Design review of a minibinder against an Actinoplanes Imm53 family immunity protein

The binder covered a patch made mostly of β-strands on its target, an Imm53 family immunity protein from Actinoplanes. One strand there carries two arginines, an aspartate and a leucine, with a methionine in the loop just before it. Nearby strands add a tryptophan, several valines and a few polar side chains.

Target sequence: MVLPDRVADDYFDYLANWYAAQCDDDWEHEFGIRLQTLDNPGWNLQIDLVGTELEGQVLGMTRRDLEGGGWIVVAADGALFEVSCDPMSLRLAIHEFKQLVESD

Starting sequence of the 91-residue binder: PPPLTDMQSFEVAYDRAREVADRYLRERGLDLSKVRVEAPFEPREGYDSAFVIRFRLPSGAELTIEVVVRDGRAEITKVDPEAVAAFVRAQ

The predicted pose of the binder on its target:
Amino acid sequence: MVLPDRVADDYFDYLANWYAAQCDDDWEHEFGIRLQTLDNPGWNLQIDLVGTELEGQVLGMTRRDLEGGGWIVVAADGALFEVSCDPMSLRLAIHEFKQLVESD
Amino acid sequence: PPPLTDMQSFEVAYDRAREVADRYLRERGLDLSKVRVEAPFEPREGYDSAFVIRFRLPSGAELTIEVVVRDGRAEITKVDPEAVAAFVRAQ
Repeated sequence: MVLPDRVADDYFDYLANWYAAQCDDDWEHEFGIRLQTLDNPGWNLQIDLVGTELEGQVLGMTRRDLEGGGWIVVAADGALFEVSCDPMSLRLAIHEFKQLVESD
Repeated sequence: PPPLTDMQSFEVAYDRAREVADRYLRERGLDLSKVRVEAPFEPREGYDSAFVIRFRLPSGAELTIEVVVRDGRAEITKVDPEAVAAFVRAQ
């Protein structure tokens, strides 16, 4: 899926604001957000859920093919939200996290 | 304990699963450039990975093929040949 609207330009701000909201002089000393490149190639985004409102959220691991040959894999096991994606889909990876935060 | 979140290992298994499913479908006349694919992982005892691969055409037609992977080898465990033929006709 491609995110065609202007909100996509704000996804890093969304992630930064969410992270800042978790910081309470305790949580950020053990938990956080990790973003790294993959050699296959792509991105891997990991976000700790322990101690947040998202603790216990589960998403079964799912691979999706995207338009233009892209790909994304999303999972959550209650303690960790994890996304891997092709080099051009990092905005979508953050969007998936936003969807988790905003779903009920 | 095996890590549930080792996505790179699952992507290798996914590539194997797609090779088998894609070949099966291509041999029967499917143009794979016309479909989108979604493949949730389905845990299955005795296998490295199991996939329920869903192929979708722009028309909304859908086809499901189940594939298991063990020791780097993929095998289709469920496919309906008549559903495949109908799906190919709908492309």

Every structure here was modeled, and every verdict on binding was predicted from those models rather than measured. The starting design could not be placed on the target with confidence. Each mutant was made from the best design at that point, called the parent, and was compared with it.

Q8E, in the binder's first helix, was predicted to be deleterious. The swap turned a neutral amide into a negatively charged group of about the same size. Neither parent nor mutant had a reliable position on the target, so there were no contacts to explain the result. The starting design remained the parent.

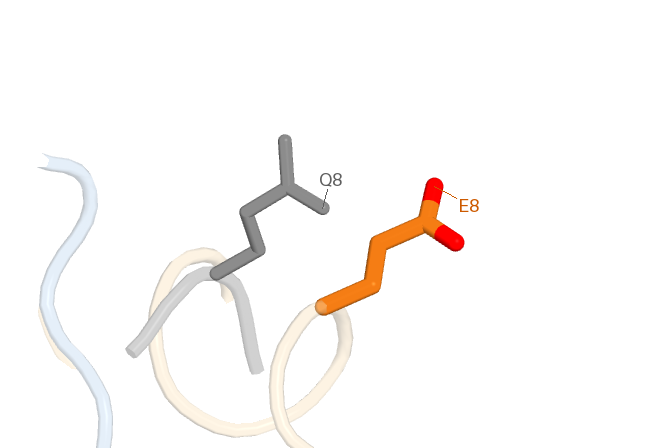
Q8E, with the old binder laid onto the new pose, the old side chain in gray and the new one in orange; target residues are blue in close-ups, but none is near enough to be drawn here. Only one of the repeated predictions is pictured each time, with dashes for its possible hydrogen bonds; the text goes by what most predictions agree on, which may be fewer bonds.

With R36V, in the binder's first strand, predicted affinity was far higher. The binder now had a well-defined position, with Val36 resting against target Leu66 and Glu67. Valine favors strand geometry and offers a compact nonpolar partner to a leucine, which may explain its advantage over a long, charged arginine. This mutant became the parent.

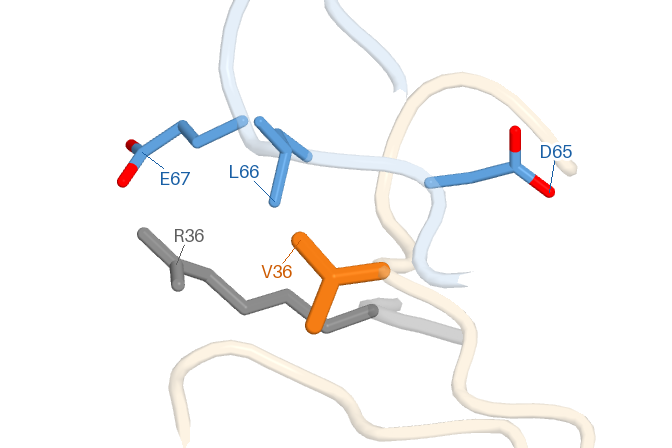
R36V beside target Asp65, Leu66 and Glu67.

E11Y, in the first helix, was computed to be unfavorable and was not kept. Binder Glu11 had formed a salt bridge with target Arg63. The tyrosine instead lay against target Asn40, Trp71, Val73 and Ser84, and made a hydrogen bond to that serine. Binder Met7 meanwhile exchanged its contact with target Ser84 for one with Val74. The rigid ring may have been too bulky to fit here without disturbing its neighbor.

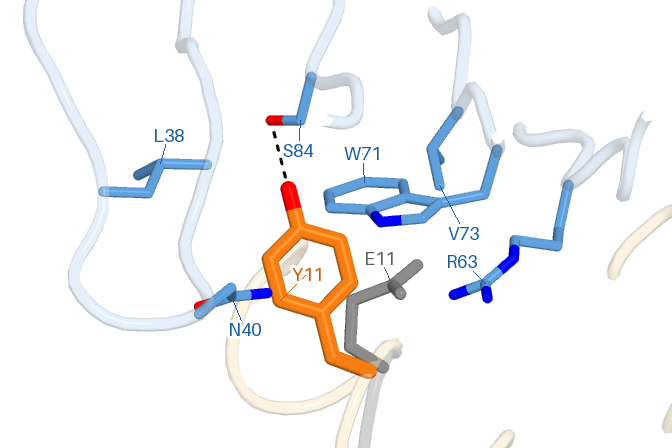
E11Y among target Leu38, Asn40, Arg63, Trp71, Val73 and Ser84.

The strand swap E38I was predicted to be very harmful. In the parent, Glu38 lay against target Arg64, whereas the mutant could no longer be placed reliably and was dropped. Isoleucine generally suits a strand, so the more likely cause was the loss of a negative charge beside the arginine.

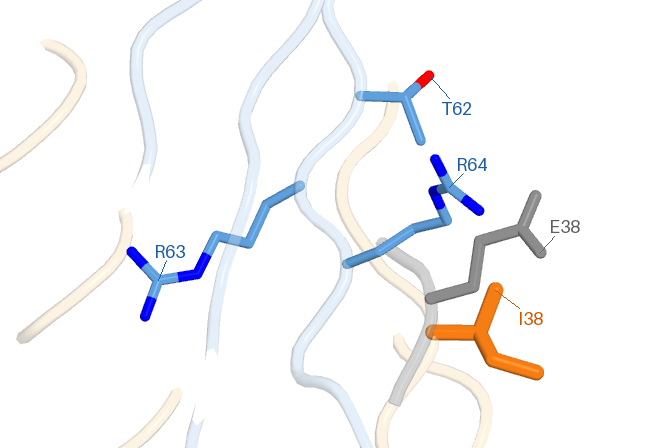
E38I laid onto the parent's pose, with target Thr62, Arg63 and Arg64.

E38D, at the same position, gave lower predicted affinity and was set aside. Aspartate still touched target Arg64, while binder Met7 moved from target Ser84 to Val74. The swap kept the charge but shortened the side chain by one carbon, which suggested that the reach of the acid mattered.

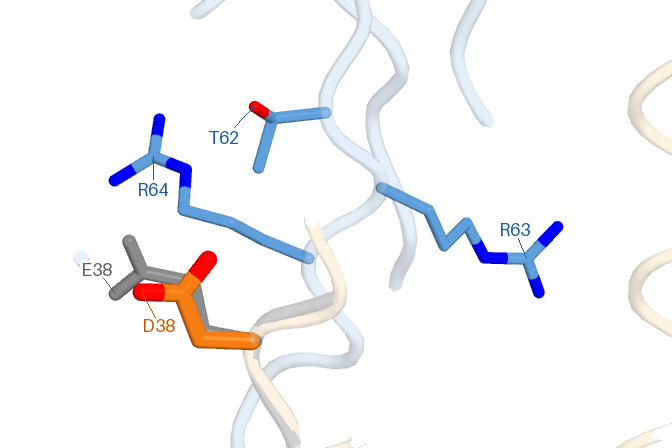
E38D near target Thr62, Arg63 and Arg64.

Farther along the strand, F41Y was predicted to be neutral, and the parent stayed as it was. Both rings leaned on target Met61, and both residues made a backbone hydrogen bond with its main chain. The added hydroxyl found no new partner on the target, consistent with the unchanged outcome.

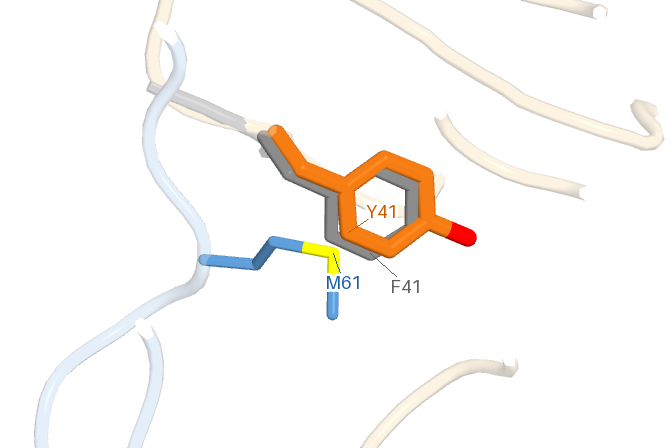
F41Y next to target Met61.

A39S, also in the strand, was predicted to be deleterious and was not retained. Serine preserved the main-chain hydrogen bond that binder Ala39 had made with target Arg63, but the adjacent binder Pro40 lost contact with target Thr62. The larger, more polar side chain may have altered the local fit even though the strands stayed paired.

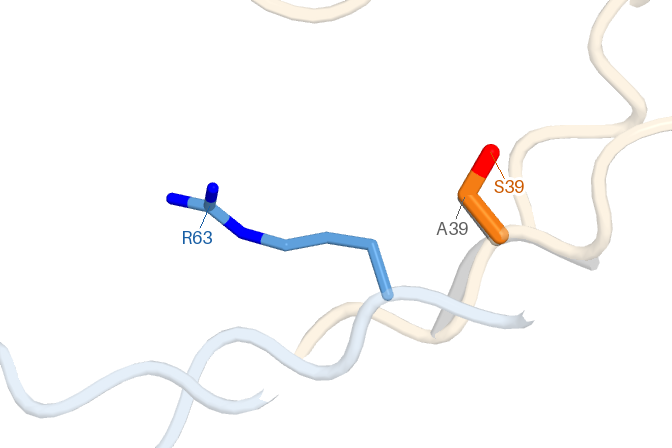
A39S alongside target Arg63.

For V36L, predicted affinity was lower, so valine stayed. Leucine met the same target residues, Leu66 and Glu67, and the contacts therefore did not explain the difference. Valine's smaller size or stronger preference for strands may have counted, since both side chains are nonpolar.

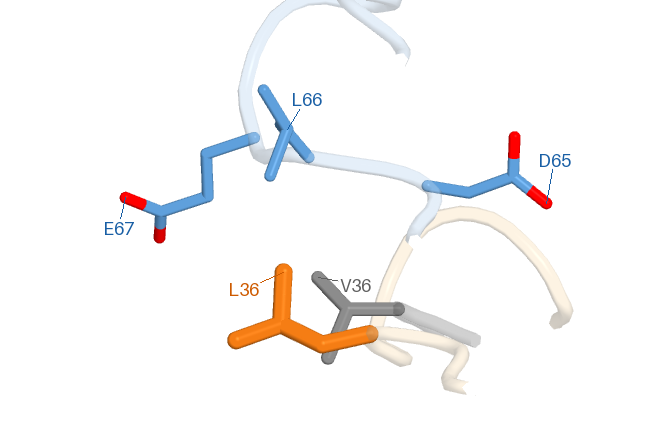
V36L with target Asp65, Leu66 and Glu67.

At the next strand position, V37T was predicted to be harmless, though it brought no gain and was not adopted. Binder Val37 had paired with the backbone of target Asp65 and also rested against that residue. Threonine kept the pairing and replaced the packing with a further hydrogen bond to Asp65. That bond may only have repaid the lost packing and the cost of taking a hydroxyl out of water.

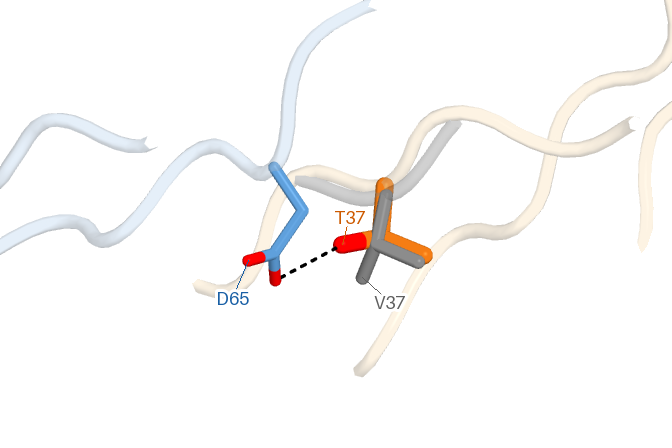
V37T beside target Asp65.

Y14F, in the first helix, was computed to be unfavorable. Binder Tyr14 had laid its ring against target Arg63 and formed a hydrogen bond with target Asp65. Phenylalanine kept the arginine contact but could not make the bond. Because the two residues differ only by the hydroxyl, the comparison pointed to a useful role for that group, and tyrosine was retained.

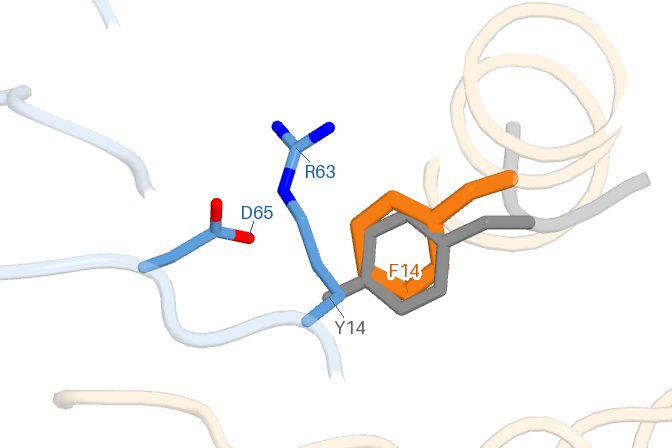
Y14F near target Arg63 and Asp65.

Back in the strand, E38A lowered predicted affinity sharply and was discarded. Cutting binder Glu38 down to a methyl group removed both its charge and most of the side chain that had met target Arg64, and no dependable binding position remained. Alanine is unlikely to crowd anything, so the glutamate appeared to supply something the interface needed.

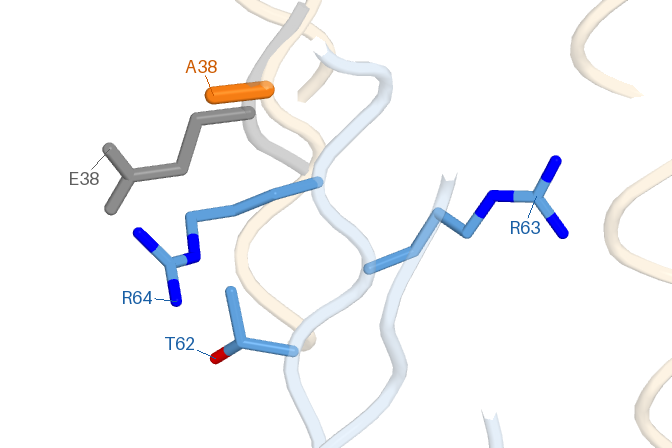
E38A overlaid on the parent's pose, beside target Thr62, Arg63 and Arg64.

The helix swap Y14L was predicted to be strongly deleterious and was not kept. The parent's tyrosine had engaged both target Arg63 and Asp65, but with leucine the placement of the whole binder became uncertain. Leucine has neither a hydroxyl nor a flat aromatic face for an arginine to lie on. Its larger penalty relative to phenylalanine suggested that the ring had value of its own.

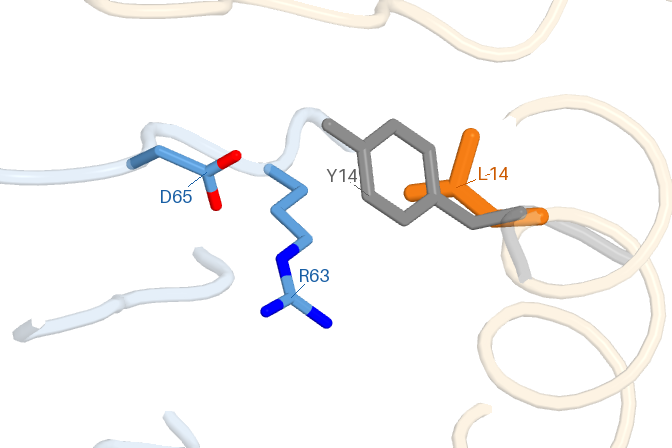
Y14L with target Arg63 and Asp65.

E38W was computed to be highly unfavorable. In place of the parent's contact between Glu38 and target Arg64, there was no trustworthy interface to inspect. Tryptophan can stack against arginine, but it was no substitute for the acid here. Large losses with uncharged side chains of such different sizes made charge the likeliest explanation, and glutamate stayed.

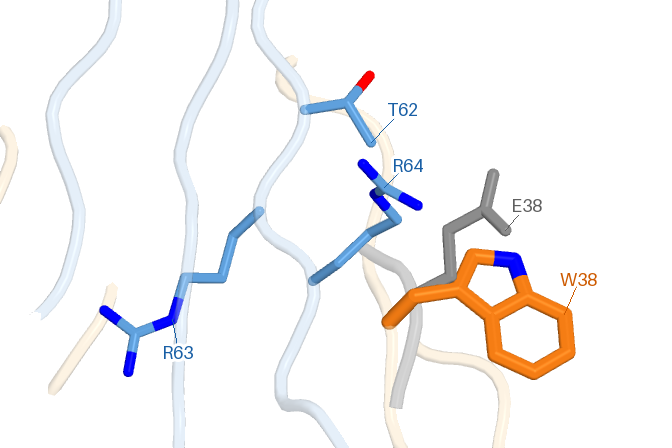
E38W superimposed on the parent's pose, near target Thr62, Arg63 and Arg64.

L4N, in the loop before the binder's first helix, was predicted to be neutral. Leucine had touched target Met61, Ala75 and Asp77, while asparagine made no lasting contact with the target. The leucine's contacts thus seemed to contribute little, perhaps because a loop near the end of a chain tends to be mobile. The parent was unchanged.

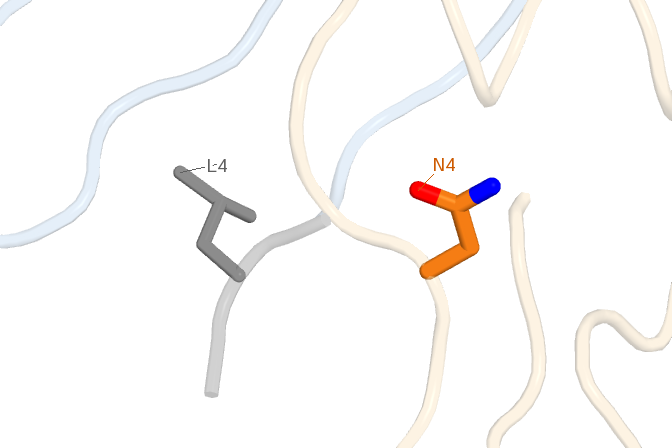
L4N, with the old binder laid onto the new pose and no target residue close enough to draw.

M7H, in the first helix, was predicted to be harmful and was dropped. Binder Met7 had spread across target Met61, Val73, Glu82 and Ser84, whereas histidine only grazed Ser84. A rigid, polar ring probably could not follow this surface as the flexible, nonpolar methionine had.

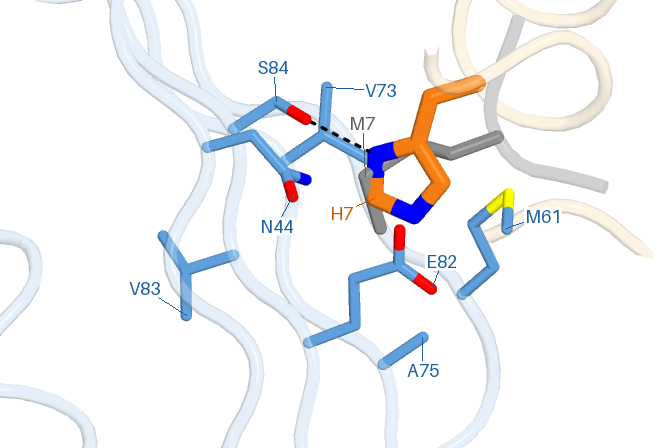
M7H among target Asn44, Met61, Val73, Ala75, Glu82, Val83 and Ser84.

With M7N, predicted affinity was lower than the parent's. Asparagine gave up the methionine's contacts and only brushed target Leu38 and Asn40. The binder shifted, bringing its Leu4 against target Val73, Glu82 and Val83. The leucine seemed to take over part of the surface that the short, polar asparagine had vacated, but this did not make up the loss, and methionine was kept.

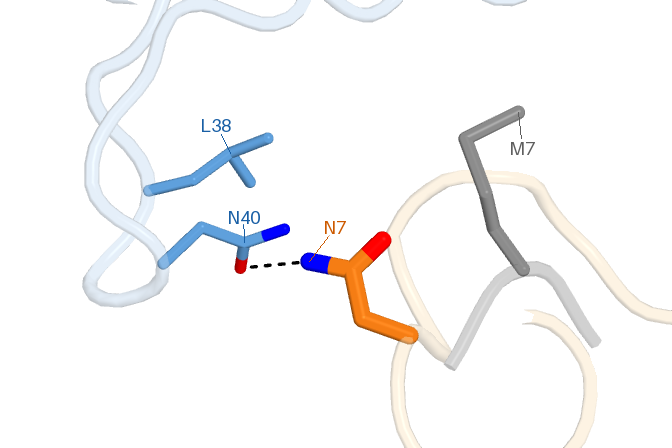
M7N near target Leu38 and Asn40, with the old binder laid onto the new pose.

One helical turn along, E11M was predicted to be beneficial. The binder traded the salt bridge between its Glu11 and target Arg63 for methionine contacts with target Trp71, Val73 and Ser84. Tyrosine had reached those residues too, but this time binder Met7 kept its contact with the serine. A slim, flexible side chain apparently covered this largely nonpolar patch well enough to outweigh the lost charge pair. The mutant, carrying R36V+E11M, became the parent.

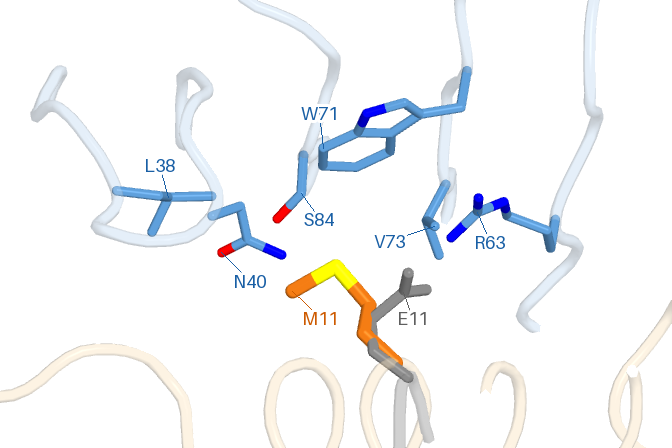
E11M among target Leu38, Asn40, Arg63, Trp71, Val73 and Ser84.

F41G, in the strand, was computed to be favorable and was carried forward. Glycine lost the ring's contact with target Met61 but kept the main-chain hydrogen bond to it, and binder Phe10 gained a contact with target Thr62. Removing the ring, or freeing the backbone, may have let the helix settle more closely on the target. That reading also fitted the neutral result for tyrosine, which had left a ring in place.

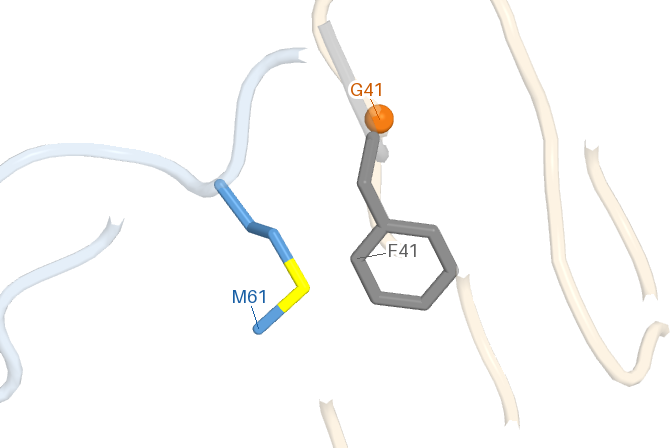
F41G next to target Met61.

The best design overall was R36V+E11M+F41G. It had a confidently modeled interface and far higher predicted affinity than the starting design.

Final sequence: PPPLTDMQSFMVAYDRAREVADRYLRERGLDLSKVVVEAPGEPREGYDSAFVIRFRLPSGAELTIEVVVRDGRAEITKVDPEAVAAFVRAQ

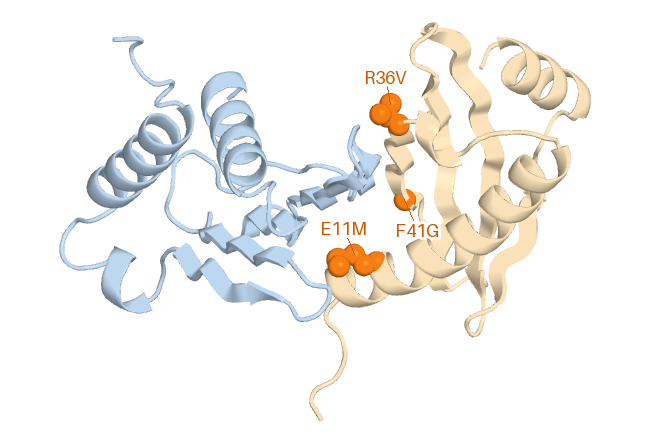
The whole final complex, with the target in pale blue, the binder in pale orange and the side chains that differ from the start as orange spheres.

For this target, the predictions favored a binder that paired one strand with the target's backbone and laid a helix over the adjoining surface. Binder Val37, Ala39 and Gly41 made the main-chain hydrogen bonds, to target Asp65, Arg63 and Met61 respectively, while binder Pro40 rested on target Thr62. The strand did best with a compact, nonpolar valine at position 36 beside target Leu66 and a glutamate at 38 beside target Arg64. Alanine was preferred to serine at 39 and glycine to an aromatic ring at 41, while 37 accepted either valine or threonine.

On the helix, the predictions favored flexible, nonpolar methionines at positions 7 and 11, both reaching target Val73 and Ser84, and a tyrosine at 14 to serve target Arg63 with its ring and Asp65 with its hydroxyl. Binder Phe10 covered target Met61, Thr62, Arg63 and Val73, and binder Arg18 formed a salt bridge with target Asp65, although neither position was varied. Loop position 4 could lose its contacts at no clear predicted cost.

The choices most strongly disfavored in the binder were arginine at 36, an uncharged residue at 38 and leucine in place of the ring at 14. Smaller but clear predicted penalties came with polar residues at 7, tyrosine at 11, phenylalanine at 14, leucine at 36 and the shorter acid at 38.